Student: The target is CysQ, a 3'(2'),5'-bisphosphate nucleotidase from Alphaproteobacteria: MSRFDLQALNALAVAAGTEILRIYATDFAVITKGDESPVTLADQAAEAIILDGLKNLAPDVPVVAEEEAAAGRIPHTDGLFWLVDPLDGTKEFVSKNGEFTVNIALIENGVPVQGVVYAPALNEIFWGDADGAFKAVVTDGVVGETEAIRVRTAGDGVVAIGSRSHGGDETQAYLKRFAVKAFVAAGSSLKFCRLAEGAADIYPRMGRTMEWDTAAGDAVLRAAGGRVETLDGQPLGYGKRGRDGETDFANPHFVAFGDPAIS

The starting nanobody is: QVQLQESGGGSVQAGGSLRLSCVASGSIDSFIFLDWYRQAPGKQRELVAGINRLGQTTYGDFVKGRFTISRDNAKNTVYLQMDSLKPEDTAVYYCAAFSIDVSTGYGGYWGHGTQVTVSS

Here is the predicted structure of the unmutated complex.
Amino acid sequence: MSRFDLQALNALAVAAGTEILRIYATDFAVITKGDESPVTLADQAAEAIILDGLKNLAPDVPVVAEEEAAAGRIPHTDGLFWLVDPLDGTKEFVSKNGEFTVNIALIENGVPVQGVVYAPALNEIFWGDADGAFKAVVTDGVVGETEAIRVRTAGDGVVAIGSRSHGGDETQAYLKRFAVKAFVAAGSSLKFCRLAEGAADIYPRMGRTMEWDTAAGDAVLRAAGGRVETLDGQPLGYGKRGRDGETDFANPHFVAFGDPAIS
Amino acid sequence: QVQLQESGGGSVQAGGSLRLSCVASGSIDSFIFLDWYRQAPGKQRELVAGINRLGQTTYGDFVKGRFTISRDNAKNTVYLQMDSLKPEDTAVYYCAAFSIDVSTGYGGYWGHGTQVTVSS
Repeated sequence: MSRFDLQALNALAVAAGTEILRIYATDFAVITKGDESPVTLADQAAEAIILDGLKNLAPDVPVVAEEEAAAGRIPHTDGLFWLVDPLDGTKEFVSKNGEFTVNIALIENGVPVQGVVYAPALNEIFWGDADGAFKAVVTDGVVGETEAIRVRTAGDGVVAIGSRSHGGDETQAYLKRFAVKAFVAAGSSLKFCRLAEGAADIYPRMGRTMEWDTAAGDAVLRAAGGRVETLDGQPLGYGKRGRDGETDFANPHFVAFGDPAIS
Repeated sequence: QVQLQESGGGSVQAGGSLRLSCVASGSIDSFIFLDWYRQAPGKQRELVAGINRLGQTTYGDFVKGRFTISRDNAKNTVYLQMDSLKPEDTAVYYCAAFSIDVSTGYGGYWGHGTQVTVSS
């Protein structure tokens, strides 16, 4: 059962992404002479838009957002809260390859039950809830025709997806467990969306992520029939805080799977 | 915890029909997908048909319009009507149910499977 209207969440992600695109289109060398970097300006502007919109949509639901958390402003999270990363993929933004995303997720009792991932430079929006996973093309700020998506059956070998650096030695060692037939590179939370739309089969992440980096992509992937697991095979959980020696909202290493038959 | 029980498998001649049923021990209303998978000897398990909560259906390419998935929420049952059966449809058929809340069953709920054999 969807708690909130995905059309409203999609519109909010598109509004934030439009502001990111305004800054993305500038000459970074000219802007860099100012007091703030282009990526910092894009992050802050997008987060402000999302926070204002969520306050209007759901005034009683707390928001955990990347820049607010960095400023020490983390609300009490009582089983229902938003996780927001207004701009995931800083390297992709700076390099201008377009593979950065806006991320909004609703967490209910540790589960990402609704999520939106918007790649403004690629004109792709993905969303998921209890009704399923979907994508559309965004043209001039307008969300186009909805397409239902779901994970695929892996064939004779799996297509692995990861960062453009191939995720280092630990990731490659993990992948030896599978008959990997191809490796596809992608930036940001788009890796979850590529699984959700049946374009890849496995995404191992042997590196640091925060919950706001993964929650929206995880929501889309679960709604598409996939799953995200810690290395010991447990579902990736959300709302992790107050643990000895652990950064609040930090994820363990994880693996995301499309095909439910692979492990 | 939900348990899934398949029935309706068996042997049939090519060109024949079978109807598979999958009865759940609890409500199926909350599952995001209700699916049929199959696995032939020496092959990977593959999606045959799926139906989401909105009634949207997905079929494997090999189905070619021959199979129809449906659900009856009042009976907690999902069906697979299989028509124009071919020998290559011979497999164990599994019912599966998936939810975004994995608190009770990791990786979804799966039935035990029912054998379908299509002779030429």

Where is the site?

Tutor: Numbering each chain sequentially, it spans the target's Arg222–Ala224 helical stretch, strand residues including Val111 and Pro112, and loop residues including Ala130, Asp131, Arg150 and Pro260. All structures and binding outcomes here are computed, not measured.

Student: The starting nanobody has no reliable placement, so no contacts to go on. Would ordering D35N/D101A, in CDR1 and CDR3, give me a better binder?

Tutor: No, a worse one is predicted. Two negative charges go, but the placement stays uncertain, so contacts cannot explain it.

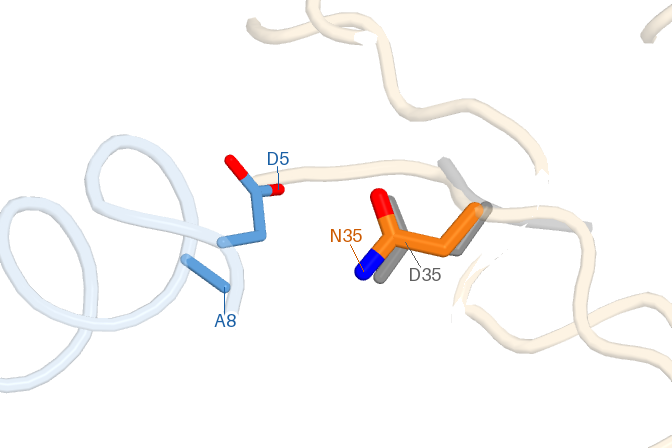
D35N near target Asp5 and Ala8, with the old binder laid onto the new pose, the old side chain gray, the new orange and target residues blue. Each close-up shows one of several predicted models, with close polar atoms joined by dashes; the text follows the consensus of the predictions, so the two can differ.

Student: Does I32L/L54F/Y106F, one change per CDR, weaken that same unplaced binder?

Tutor: Yes, predicted binding is weaker. These changes reshape two hydrophobic side chains and remove a hydroxyl, and still no convincing pose emerges.

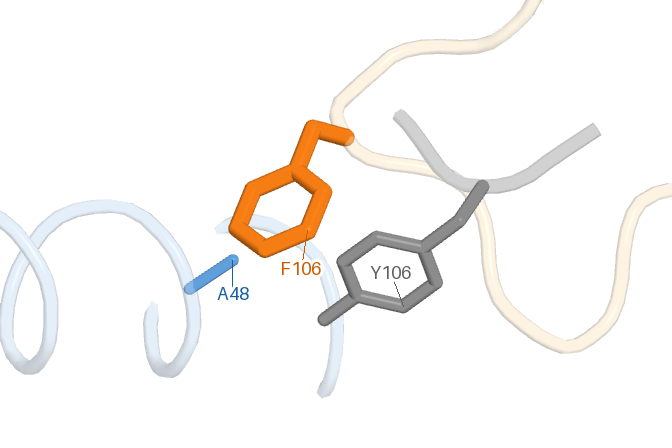
Y106F near target Ala48, with the old binder laid onto the new pose.

Student: What does T58S/G108Y, in CDR2 and CDR3, do to affinity? Neither old residue has dependable contacts.

Tutor: It raises predicted affinity, making this the current lead. A pose appears, with Tyr108 against target Gly225 and Pro260, and Ser58 grazing target Arg150. An aromatic ring plausibly suits that glycine–proline surface, though the changes share the credit.

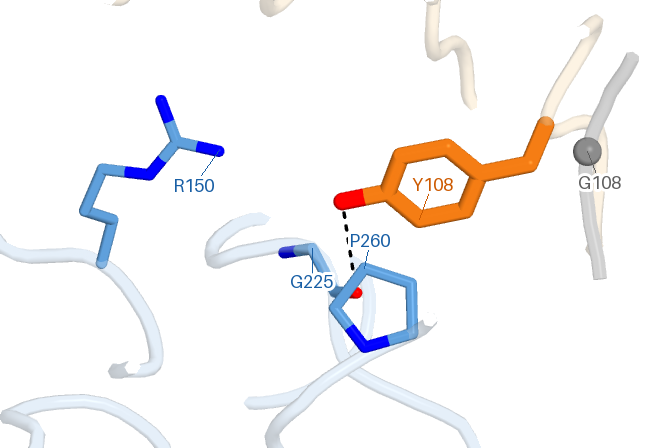
G108Y with target Arg150, Gly225 and Pro260.

Student: CDR2's Arg53 forms a salt bridge with target Asp131 and a hydrogen bond to Ala130's backbone, while CDR3's Ile100 rests on target Arg222 and Ala223. Can you tell me whether R53K/I100R damages the interface?

Tutor: No, predicted binding holds, and the lead stays. Lys53 keeps only the salt bridge, and Arg100 shifts to target Val113 and Ala130. The binder's Phe33 and Phe98 lose contacts while Ile32 and Tyr106 gain some, perhaps evening things out.

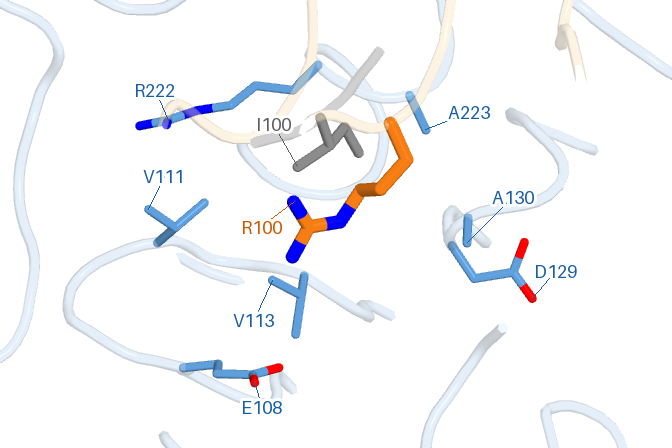
I100R with target Val113, Ala130, Arg222 and Ala223.

Student: In CDR3, Phe98 lies against target Arg222 and Gly225, while Ser103 makes no lasting contact. Would F98L/S103T be a better binder to order?

Tutor: Yes, it is predicted to be better and becomes the lead. Leu98 only brushes target Arg222, Ala223 and Gly225, and Thr103 stays unengaged. Less bulk may help the loop settle, but the contacts offer no clear explanation.

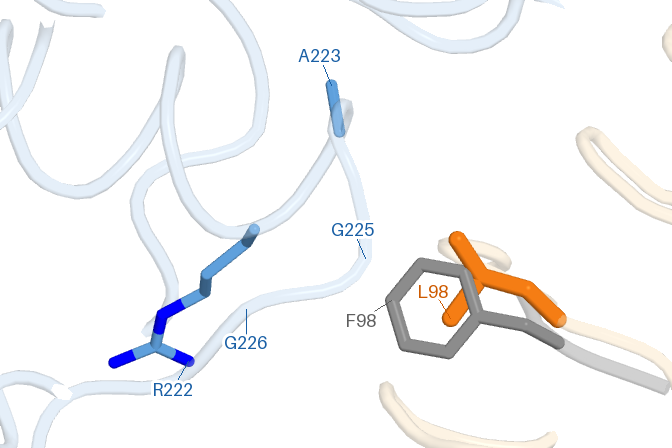
F98L with target Arg222, Ala223 and Gly225.

Student: CDR2's Leu54 now touches target Phe134. Tyr106 leans on target Arg222 and hydrogen-bonds to Gly226's backbone, and Tyr108 adds a hydrogen bond with target Arg150 to its packing. Does L54V/Y106F/Y108R weaken binding?

Tutor: Yes, greatly, in the prediction, and the pose becomes unreliable. Losing a hydroxyl, shortening Leu54 or putting positive charge near target Arg150 could each contribute.

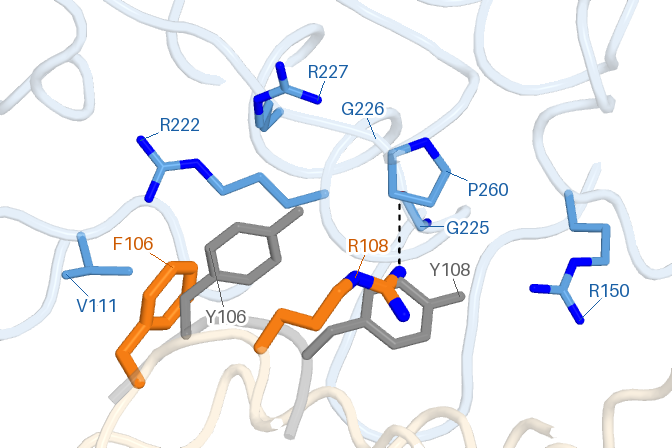
Y108R and Y106F with target Arg150, Arg222, Gly226 and Pro260.

Student: CDR1's Ser30 has no persistent partner. How does S30R affect affinity?

Tutor: Predicted affinity rises sharply, giving a new lead. Arg30 reaches target Met1, and the binder's Ile100 gains contact with target Ala223. The longer side chain may steady the interface's edge, though these are modest additions for such a gain.

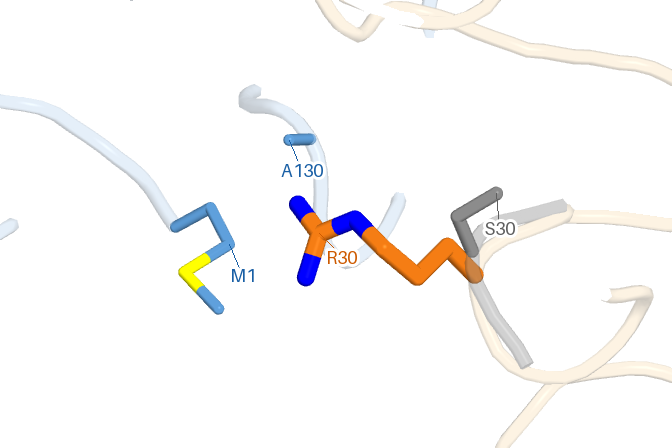
S30R with target Met1 and Ala130.

Student: Besides that Arg30 contact, CDR1's Phe33 sits against target Arg150 and Ala224, and Ser58 skims Arg150. Does R30S/F33L/S58T harm the interface?

Tutor: Yes, predicted binding suffers badly. Ser30 and Leu33 make only glancing contacts, although Thr58 presses on target Arg150. The binder's Ile100 also leaves the target helix. Undoing S30R probably costs something, but the three effects are entangled.

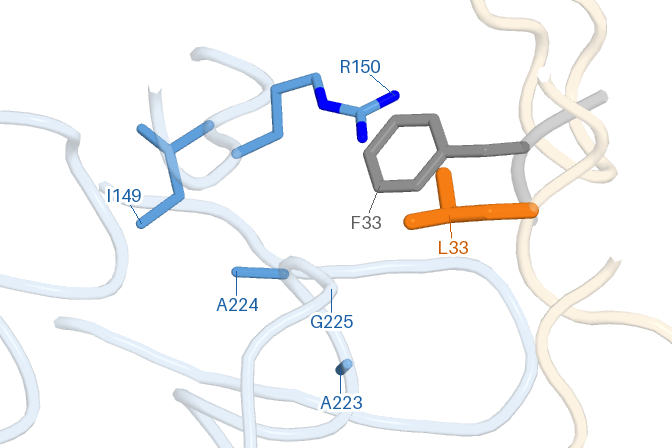
F33L with target Arg150, Ala223, Ala224 and Gly225.

Student: Would ordering F33L/T104V improve on the lead? It replaces that same ring, plus a CDR3 threonine with no stable contact.

Tutor: No, a far worse binder is predicted. Val104 finds no partner, Leu33 just grazes the target, and framework Leu47 picks up target Arg150 and Thr153. With Ile100 off the helix again, the binder seems to have shifted.

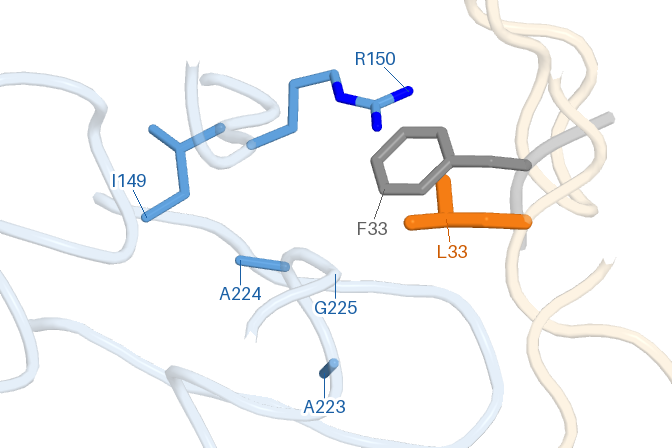
F33L with target Arg150, Ala224 and their neighbors.

Student: CDR2's Gln56 lightly touches target Ala148, and Thr104 is free. Does Q56I/T104V make a weaker binder?

Tutor: Yes, much weaker by prediction. Ile56 does settle against Ala148, but the binder's Ile32, Arg53 and Ile100 lose packing with target Gly132, Asp131 and Arg222, respectively. One local gain may come at the expense of the wider fit.

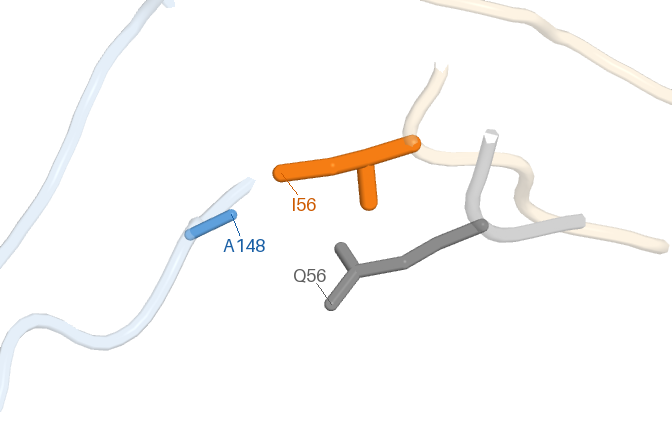
Q56I with target Ala148.

Student: What does F33L alone do to affinity, given the ring's contacts with target Arg150 and Ala224?

Tutor: It lowers predicted affinity steeply. Leu33 makes only light contact, Leu47 again engages target Arg150 and Thr153, and Arg53 and Ile100 lose packing. This change suffices for a large loss, probably because leucine cannot match a flat ring's fit against arginine.

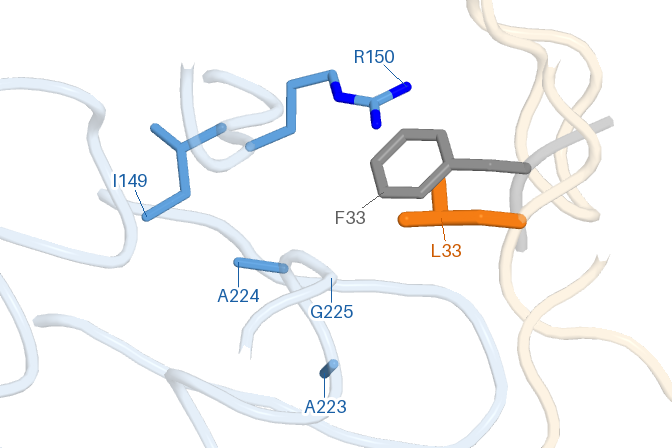
F33L with target Ile149, Arg150 and Ala224.

Student: CDR1's Asp29, like Thr104, has no regular partner, whereas Phe33 has two. Is D29S/F33L/T104V damaging?

Tutor: Yes, severely, according to the model. Ser29 and Val104 remain unengaged, and Leu33 is loose again. Removing the negative charge does not appear to offset the missing ring.

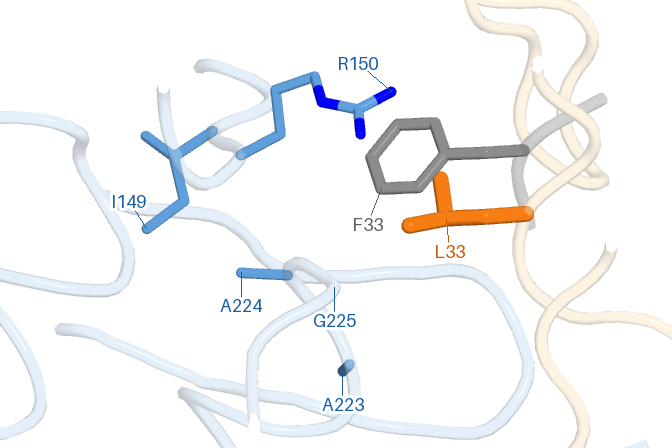
F33L with target Arg150 and Ala223 through Gly225.

Student: Gln56 brushes target Ala148, while CDR3's Ser99 and Thr104 hold nothing steadily. Would ordering Q56I/S99R/T104V get me a better binder?

Tutor: Yes, a better one is predicted, and it takes the lead. None of the new side chains makes lasting contact. The binder's Ile100 trades target Ala223 for Ala130, Tyr106 gains target Pro112, and Arg53 loses its backbone hydrogen bond. Since Q56I/T104V fared badly, S99R makes the difference in this combination, perhaps by shaping CDR3.

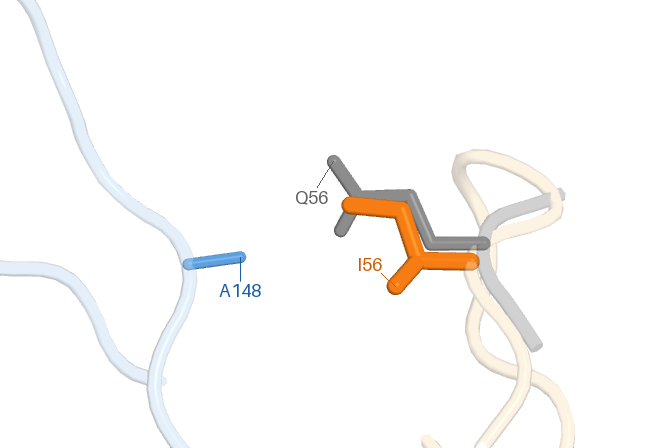
Q56I with target Ala148.

Student: In this lead, Phe33 still meets target Arg150 and Ala224, and Asp101 grazes target Met1. Does F33L/D101A weaken binding?

Tutor: Yes, the predicted drop is large. Ala101 loses touch, Leu33 sits loosely, and the binder's Ile32, Leu98 and Tyr106 each lose a contact. That resembles the other Leu33 mutants, though D101A may contribute.

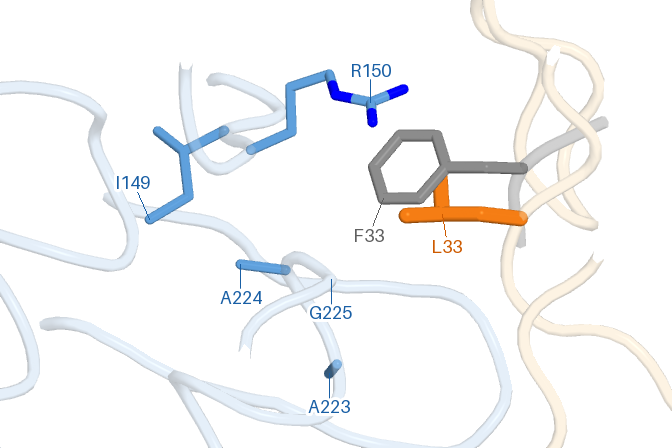
F33L with target Arg150, Ala223 and Ala224.

Student: Ile100 lies against target Ala130 and Arg222. What does I100V do to affinity?

Tutor: Predicted affinity falls sharply, and no trustworthy pose remains. Valine is just one carbon smaller. Since the longer arginine was tolerated alongside R53K in an earlier lead, reach may be what matters here.

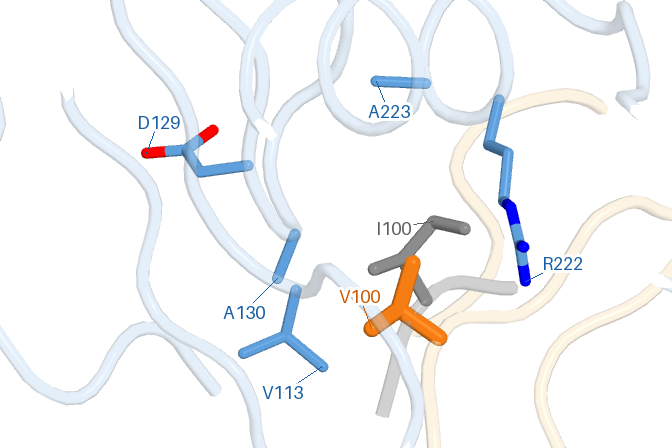
I100V with target Ala130, Arg222 and Ala223.

Student: Which design is best overall?

Tutor: The one carrying S30R/Q56I/T58S/F98L/S99R/S103T/T104V/G108Y, with a confidently modelled interface and far better predicted binding than the start: QVQLQESGGGSVQAGGSLRLSCVASGSIDRFIFLDWYRQAPGKQRELVAGINRLGITSYGDFVKGRFTISRDNAKNTVYLQMDSLKPEDTAVYYCAALRIDVTVGYGYYWGHGTQVTVSS

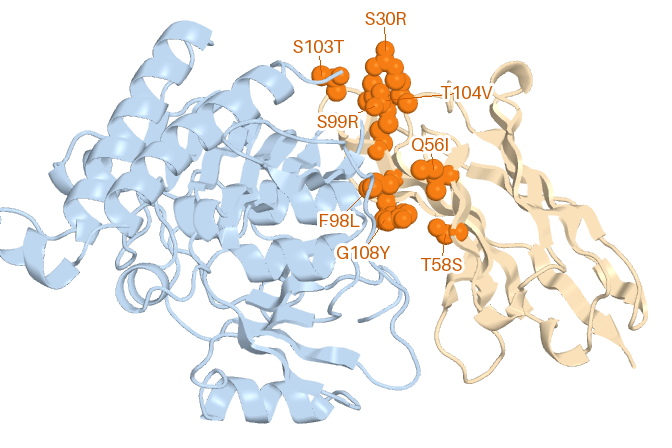
The final complex, with the target pale blue, the binder pale orange and side chains that differ from the start as orange spheres.

Student: So what does this target want from a binder?

Tutor: The predictions favor surrounding target Arg150 with Phe33's ring, a salt bridge from Asp35 and a hydrogen bond from Tyr108, which joins framework Tyr37 against target Pro260. They favor hydrophobic side chains along the target's Arg222–Ala223 and Ala130 surfaces, supplied by Ile32, Leu98 and Ile100. Positive charge at binder position 53 pairs with target Asp131, and Tyr106 covers target Val111, Pro112 and Arg222, hydrogen-bonding to Pro112's backbone.

Arginines at binder positions 30 and 99 are also favored, though neither is among the final model's main contacts. The predictions argue against leucine at 33, valine at 100, Q56I/T104V without Arg99 and, as a group, L54V/Y106F/Y108R.